The target is a colicin E3-like ribonuclease domain-containing protein from Bacillaceae, possibly a single domain of it: MPPAERVATVRSKAQEVAKNAGLVKDSKLSKINGRDVYKDPKTGDLYSVDTQHGRFEKTNSKGKHQGEVDFDFMPTKPADASGGHNLKVK

The starting binder is a nanobody (VHH): EVQLVESGGGVVQPGRSLRLSCAASGFTLSLTDMSWVRQAPGKGLEWIGDIFTTGSSLYNPSLKSLVTISRDDSTNTLYLQMNSLRAEDTAIYYCAKVGDESETSYDLWGKGTLVTVSS

The site combines a target helix bearing Glu5, Arg6, Thr9, Val10 and Lys13 with a loop bearing Gln52 and His53. The nanobody's framework Trp47 and CDR2 Leu58 lie against the helix, while its Asp33 and Asp50 form salt bridges with target Arg55 and Arg6, respectively. Its CDR3 backbone hydrogen-bonds to the target loop.

Residues are numbered sequentially along each chain, not by an antibody scheme, and all mutations are in the binder. Every structure here is a model, and every effect on binding is an estimate that no experiment has tested.

The first design changes Asp50 to Ile in CDR2, and Asp100 to Tyr and Glu101 to Thr in CDR3. Asp50 pairs with target Arg6, Asp100 grazes target His53, and Glu101 makes a salt bridge to target Lys77 and a hydrogen bond to target His85. The predicted effect is strongly negative. No reliable complex emerges, perhaps because two salt bridges are removed at once.

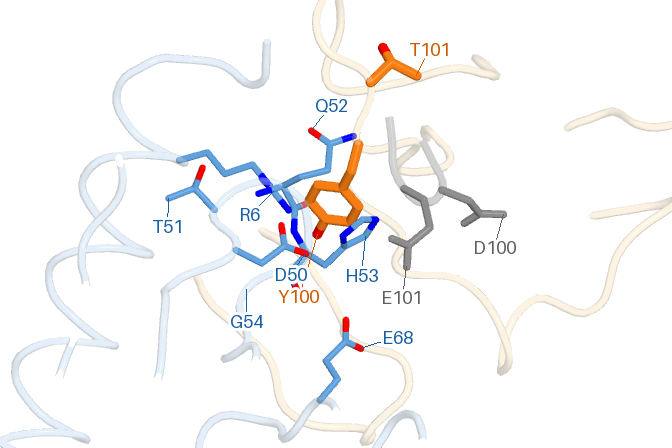
Asp100 to Tyr and Glu101 to Thr are laid onto the earlier pose near target Gln52 and His53, with old side chains gray, new ones orange and target residues blue. Dashes in these pictures mark polar contacts in a single prediction; the discussion ignores those that don't recur across predictions.

In CDR3, Ser102 to Ile replaces a residue that only brushes target Gln52. Here the predicted effect is negative. The binder's placement becomes uncertain, which so slight a contact does not explain.

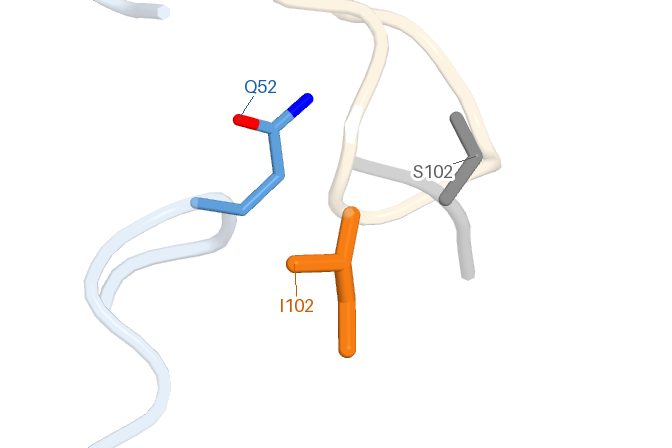
Ser102 to Ile is shown beside target Gln52.

Another CDR3 design combines Glu103 to Leu, Thr104 to Ser and Tyr106 to Asp. Glu103 has no steady partner, the Thr104 backbone hydrogen-bonds to target Gln52, and Tyr106 lightly touches target Pro3 and Arg6. Together they have a strongly negative predicted effect. There is no dependable pose to inspect, but the old side chains may help shape the loop.

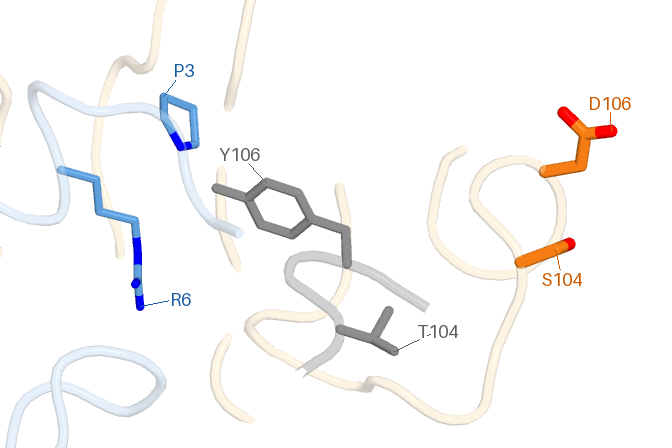
Tyr106 to Asp and Thr104 to Ser are laid onto the earlier pose near target Pro3 and Arg6.

Next come Thr54 to Ser in CDR2, and Val98 to Ile and Gly99 to Ser in CDR3. Thr54 rests on target Asp70 and Val98 on target Gln52, while the Gly99 backbone bonds to target Gln52 and His53. The predicted effect is neutral, and the mutations are not kept. Ser54 makes a lighter contact, but Ile98 and Ser99 preserve the old interactions, which probably explains the similar result.

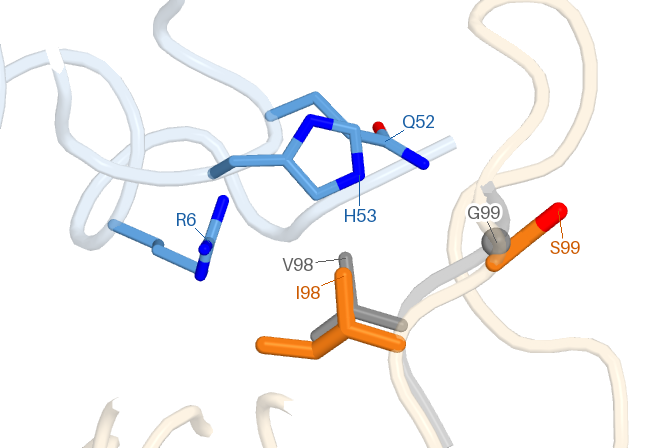
Val98 to Ile and Gly99 to Ser appear with target Arg6, Gln52 and His53.

Gly99 to Asn, made alone, puts a larger side chain where the backbone meets target Gln52 and His53. Its predicted effect is strongly negative. The model finds no settled pose, suggesting that this version of CDR3 accommodates asparagine poorly.

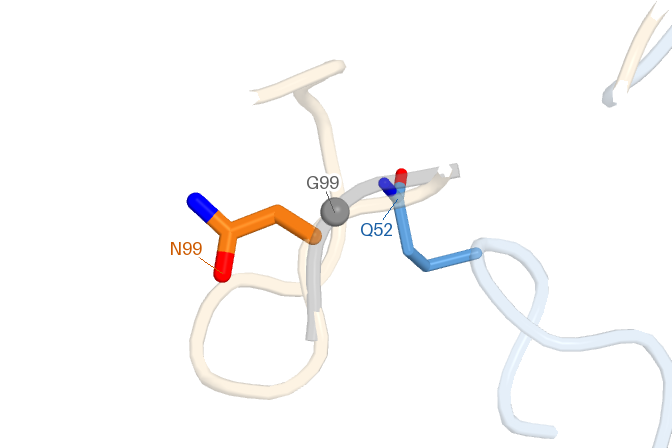
Gly99 to Asn is shown beside target Gln52.

Pairing Gly99 to Asn with Ser102 to Ile alters both that backbone-bonded position and the light contact with target Gln52. The predicted effect is again strongly negative. The complex remains ill defined, so neither mutation appears to compensate for the other.

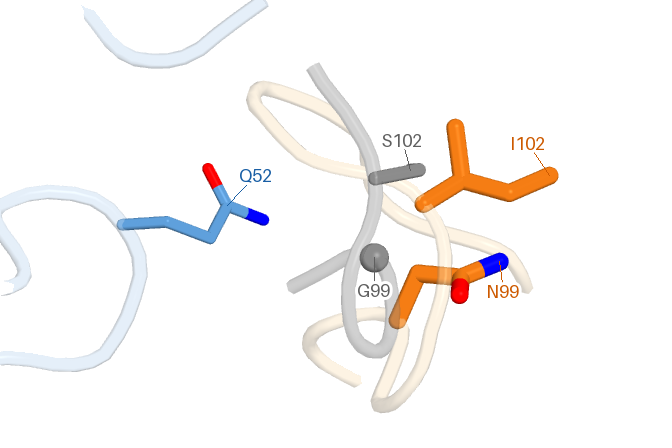
Gly99 to Asn and Ser102 to Ile appear with target Gln52.

Glu101 to Gly and Glu103 to Gly remove two CDR3 side chains, the first bonded to target Lys77 and His85, the second without a steady contact. The predicted effect is neutral, so the starting sequence remains the working design. Gly101 only skims the target, and binder Ser105 loses target Met1 and Pro2. However, the Gly103 backbone bonds to target Gln52, and binder Thr104 and Tyr106 reach target Pro2. Gains and losses seem to cancel.

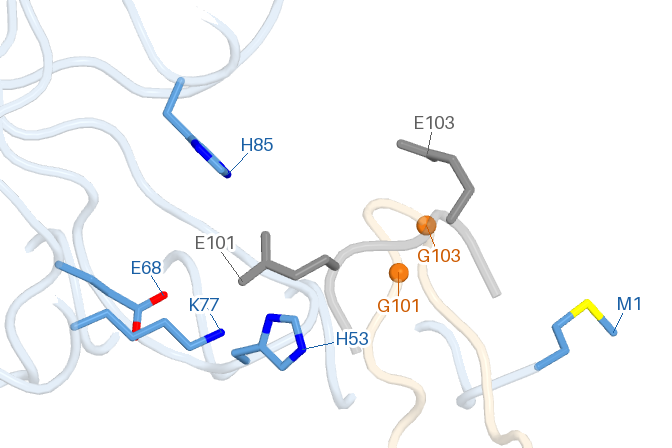
Glu101 to Gly and Glu103 to Gly appear with target Met1, His53, Lys77 and His85.

The next design joins Gly99 to Asn, Glu103 to Gly and Ser105 to Leu. Gly99 bonds to the target loop and Glu103 has no regular partner. Ser105 touches target Met1 and Pro2 and hydrogen-bonds to target Met1 and Gln52. The predicted effect is positive, and this becomes the working design.

Leu105 lies against target Pro2, Arg6 and Gln52, Asn99 retains the backbone bonds, and Gly103 adds one to target Gln52. Binder Thr104 loses its own bond to that residue, and binder Asp50 and Val98 pack less closely. Glycine's flexibility and leucine's nonpolar bulk may let the loop settle in a way that accepts Asn99, though no single mutation can take the credit.

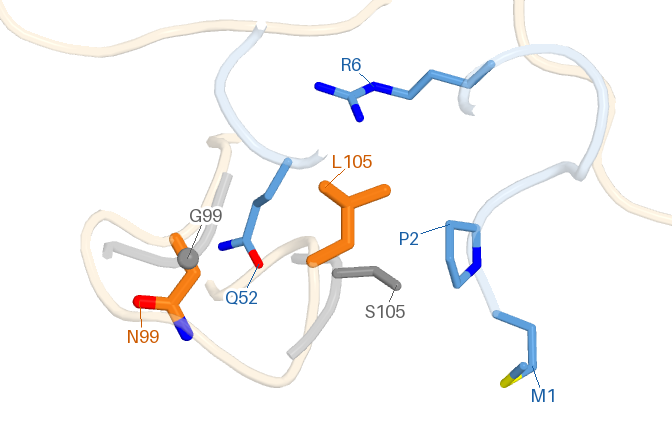
Ser105 to Leu and Gly99 to Asn appear with target Met1, Pro2, Arg6 and Gln52.

In CDR1, Ser35 to Glu lengthens a side chain that just reaches target Arg6. The predicted effect is strongly negative, with no trustworthy pose. Although glutamate complements arginine in charge, it may crowd this spot or repel binder Asp50, which already pairs with that arginine.

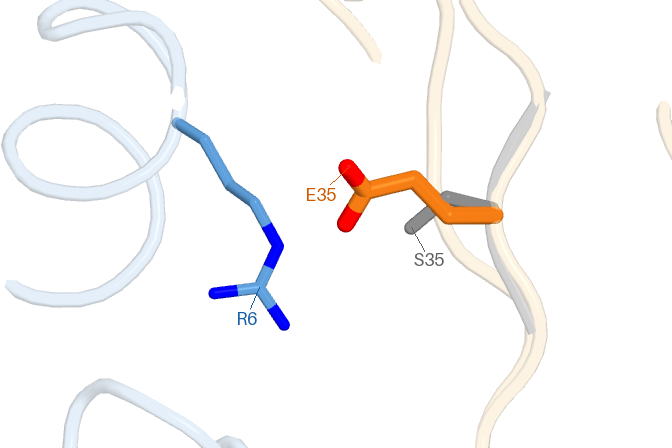
Ser35 to Glu is laid onto the earlier pose beside target Arg6.

Phe52 to Trp enlarges a CDR2 ring that rests on target His53 and Gly54. The predicted effect is neutral, and phenylalanine stays. Tryptophan keeps target Gly54 and trades target His53 for Phe71, apparently an even exchange.

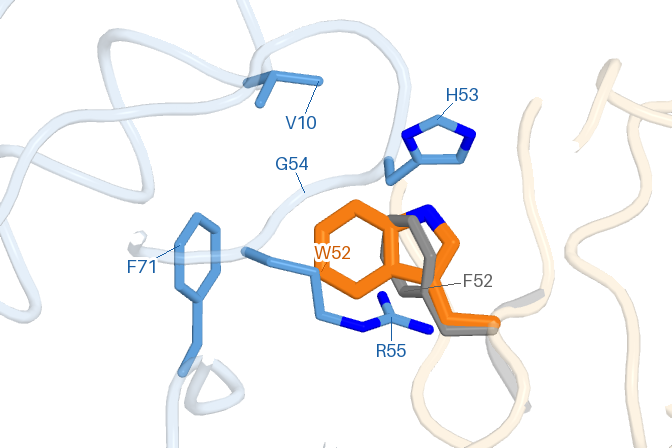
Phe52 to Trp is shown among target His53, Gly54 and Phe71.

Ser35 to Glu is then combined with Tyr106 to Lys, at two positions in faint contact with target Arg6. The pair has a strongly negative predicted effect and cannot be placed with confidence. Glu35 could account for this alone, leaving the role of Lys106 unclear.

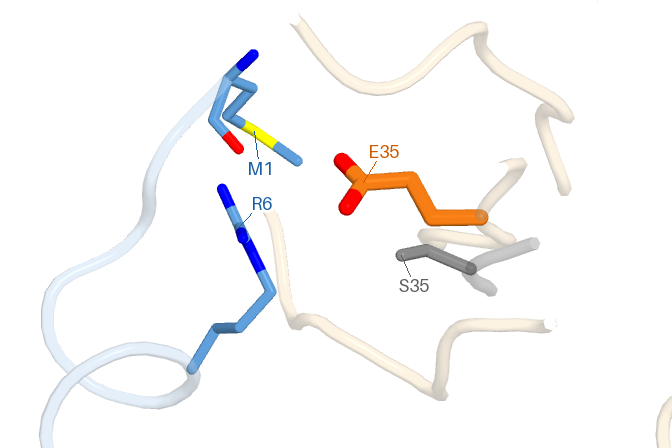
Ser35 to Glu appears with target Met1 and Arg6.

Ser56 to Arg in CDR2 accompanies Val98 to Ile and Thr104 to Arg. Ser56 has no consistent contact, Val98 grazes target Arg6, Gln52 and His53, and Thr104 grazes target Gln52. The predicted effect is strongly negative. No clear binding mode results, possibly because two added positive charges are ill suited to a site containing target Arg6 and Lys13.

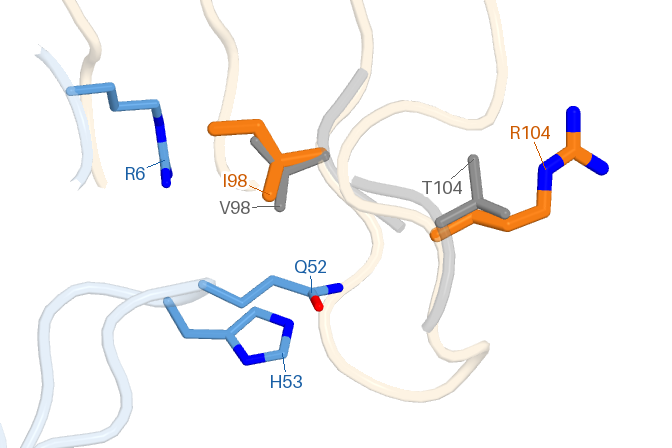
Val98 to Ile and Thr104 to Arg are laid onto the earlier pose near target Arg6, Gln52 and His53.

Another design makes Leu58 to Ile, Gly103 to Arg and Leu105 to Glu. Leu58 covers target Thr9, Val10 and Lys13, Gly103 bonds to target Gln52, and Leu105 meets target Pro2, Arg6 and Gln52. Their predicted effect is strongly negative, and the pose is unresolved. Reduced loop flexibility, altered packing on the helix and a charge in leucine's place could each contribute.

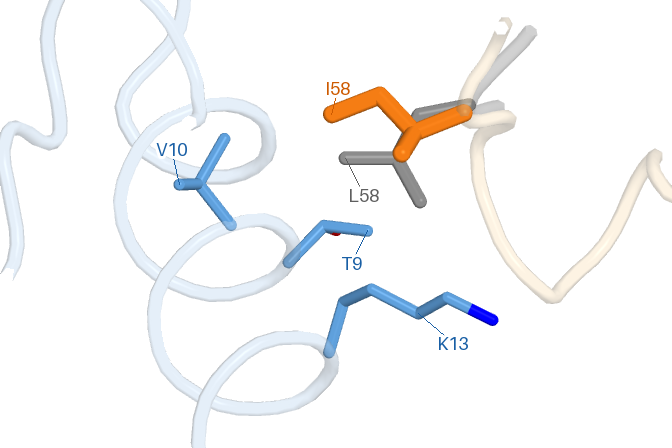
Leu58 to Ile is shown with target Thr9, Val10 and Lys13.

Ser56 to Leu changes only the CDR2 position that lacks a steady partner. The predicted effect is strongly positive, and the mutation joins the working design. Leu56 packs against target Lys13, and framework Asn60 gains contact with target Glu5. Lysine carries its charge on a long hydrocarbon stem, which probably offers leucine a nonpolar surface.

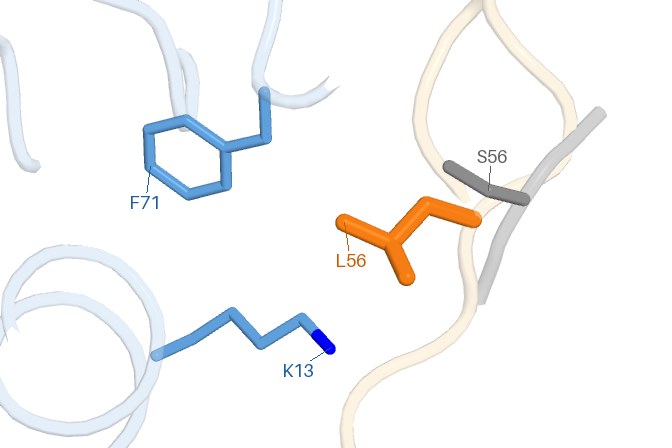
Ser56 to Leu appears with target Lys13 and Phe71.

Leu56 to Asn and Asp100 to Leu alter that contact with target Lys13 and a residue whose backbone now bonds to target His53. For this pair the predicted effect is strongly negative. The binder adopts a different pose, with Asn56 hydrogen-bonded to target Glu16 and Leu100 against target Lys13 and Phe71. That patch may attract whichever loop offers a leucine, at the expense of the original fit.

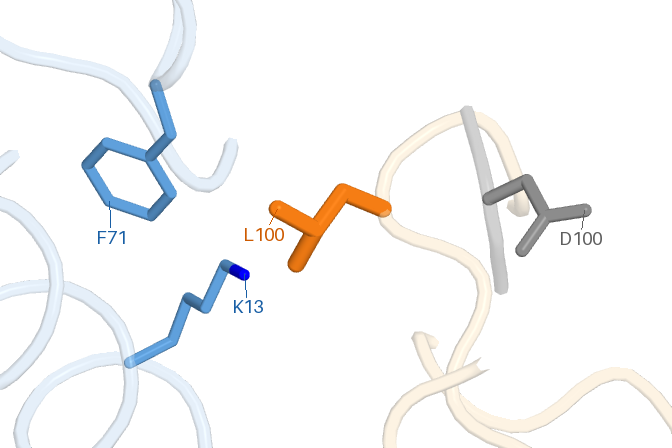
Asp100 to Leu is shown near target Lys13 and Phe71, with the old binder laid onto the new pose.

Phe52 to Leu, Leu58 to Gly and Leu105 to Tyr resize three packing residues. On the target, the first touches His53 and Gly54, the second the helix, and the third Pro2, Arg6 and Gln52. A strongly negative predicted effect follows, without a convincing complex. Glycine probably leaves a gap along the helix, and the other replacements may fit poorly, but their contributions cannot be separated.

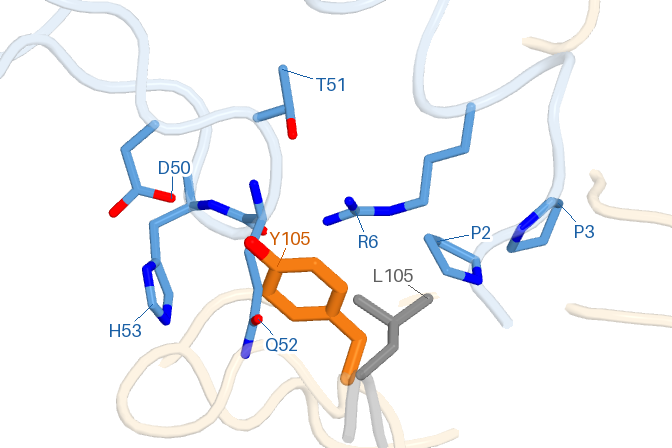
Leu105 to Tyr is laid onto the earlier pose near target Pro2, Arg6 and Gln52.

Asp100 to Ser is paired with Ser102 to Ile. Asp100 bonds to target His53 through its backbone, while Ser102 scarcely reaches target Gln52. The predicted effect is positive, and both mutations enter the working design. Ser100 preserves the bond, and Ile102 lies against target Gln52 and His53. Since Ile102 is unfavorable in the starting sequence, its fit probably depends on Ser100 or the mutations already kept.

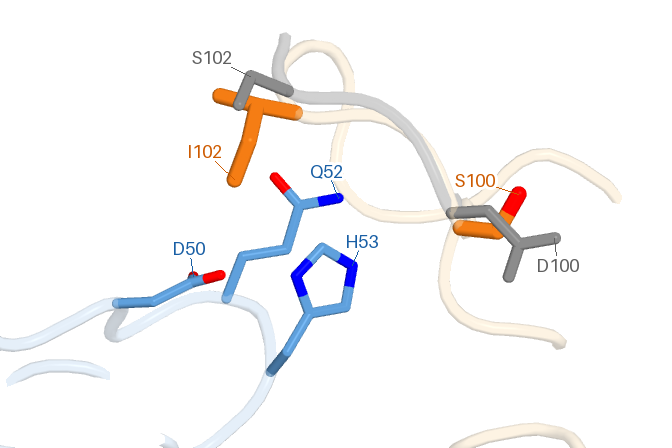
Ser102 to Ile and Asp100 to Ser appear with target Asp50, Gln52 and His53.

Ile102 to Gln and Leu105 to Asp put polar groups at two positions that together cover target Pro2, Arg6, Gln52 and His53. The predicted effect is strongly negative. Both new residues make only glancing contact, binder Ser100 loses its bond to target His53, and binder Asn60 leaves target Glu5. Nonpolar packing here likely steadies the wider interface.

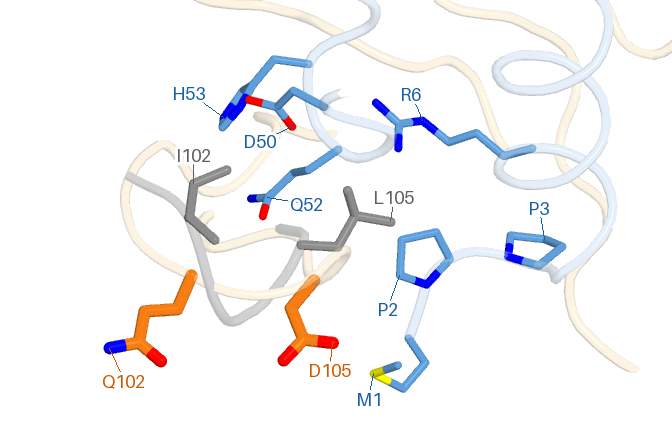
Leu105 to Asp and Ile102 to Gln appear with target Pro2, Arg6, Gln52 and His53.

Asp50 to Glu and Thr53 to Tyr in CDR2 come with Val98 to Gln. Binder Asp50 forms the salt bridge to target Arg6, Thr53 has no stable contact, and Val98 brushes target Arg6, Gln52 and His53. The combined predicted effect is strongly negative, and the binder has no well-defined position. The salt bridge may need the shorter acid, although either of the other enlarged side chains could be responsible.

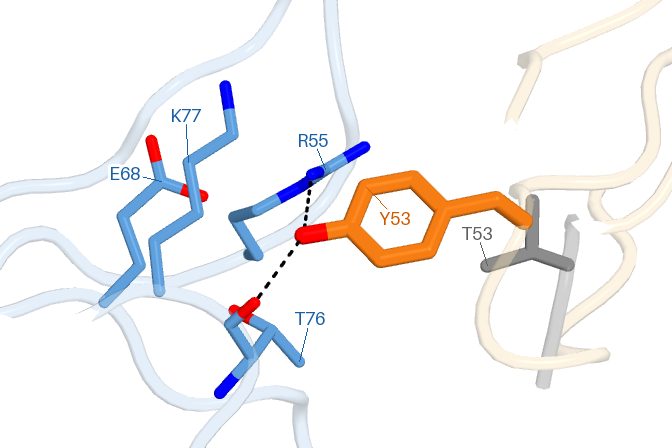
Thr53 to Tyr is shown with target Arg55, Glu68, Thr76 and Lys77.

The best design overall carries Ser56 to Leu, Gly99 to Asn, Asp100 to Ser, Ser102 to Ile, Glu103 to Gly and Ser105 to Leu. Relative to the start, the predicted effect is strongly positive, and the interface is modeled with confidence.

Its sequence is: EVQLVESGGGVVQPGRSLRLSCAASGFTLSLTDMSWVRQAPGKGLEWIGDIFTTGLSLYNPSLKSLVTISRDDSTNTLYLQMNSLRAEDTAIYYCAKVNSEIGTLYDLWGKGTLVTVSS

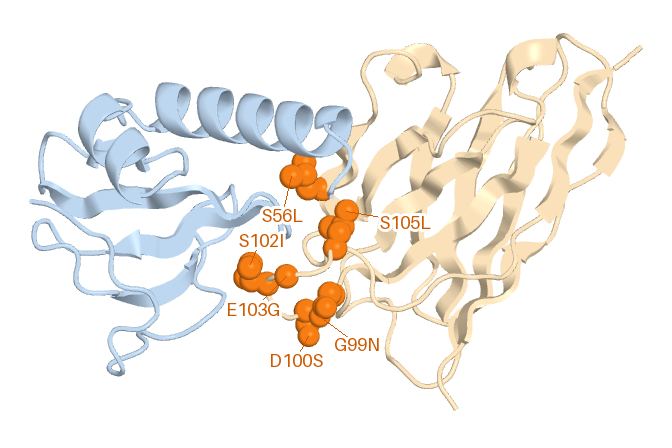
The whole final complex shows the target in pale blue and the binder in pale orange, with side chains that differ from the start as orange spheres.

Along the target helix, the predictions favor nonpolar side chains: binder Trp47, Leu58 and Leu56, although the Leu56 contact with target Lys13 is not among the main ones in the final model. Binder Asp50 supplies a short acid for target Arg6, and binder Asn60 meets target Glu5. Nearby, binder Thr54 rests on target Asp70, and either Phe or Trp at binder position 52 covers target Gly54.

At target Gln52 and His53, the predictions favor backbone hydrogen bonds from binder positions 99, 100, 101 and 103, with glycine at 103 and aliphatic packing from Ile102 and Leu105. These CDR3 choices belong together, since Asn99 and Ile102 are each unfavorable alone. The models argue against glutamate at binder position 35. They also disfavor combinations that replace binder Asp50, add arginines, strip away Leu58 or put polar side chains in place of Leu56, Ile102 and Leu105.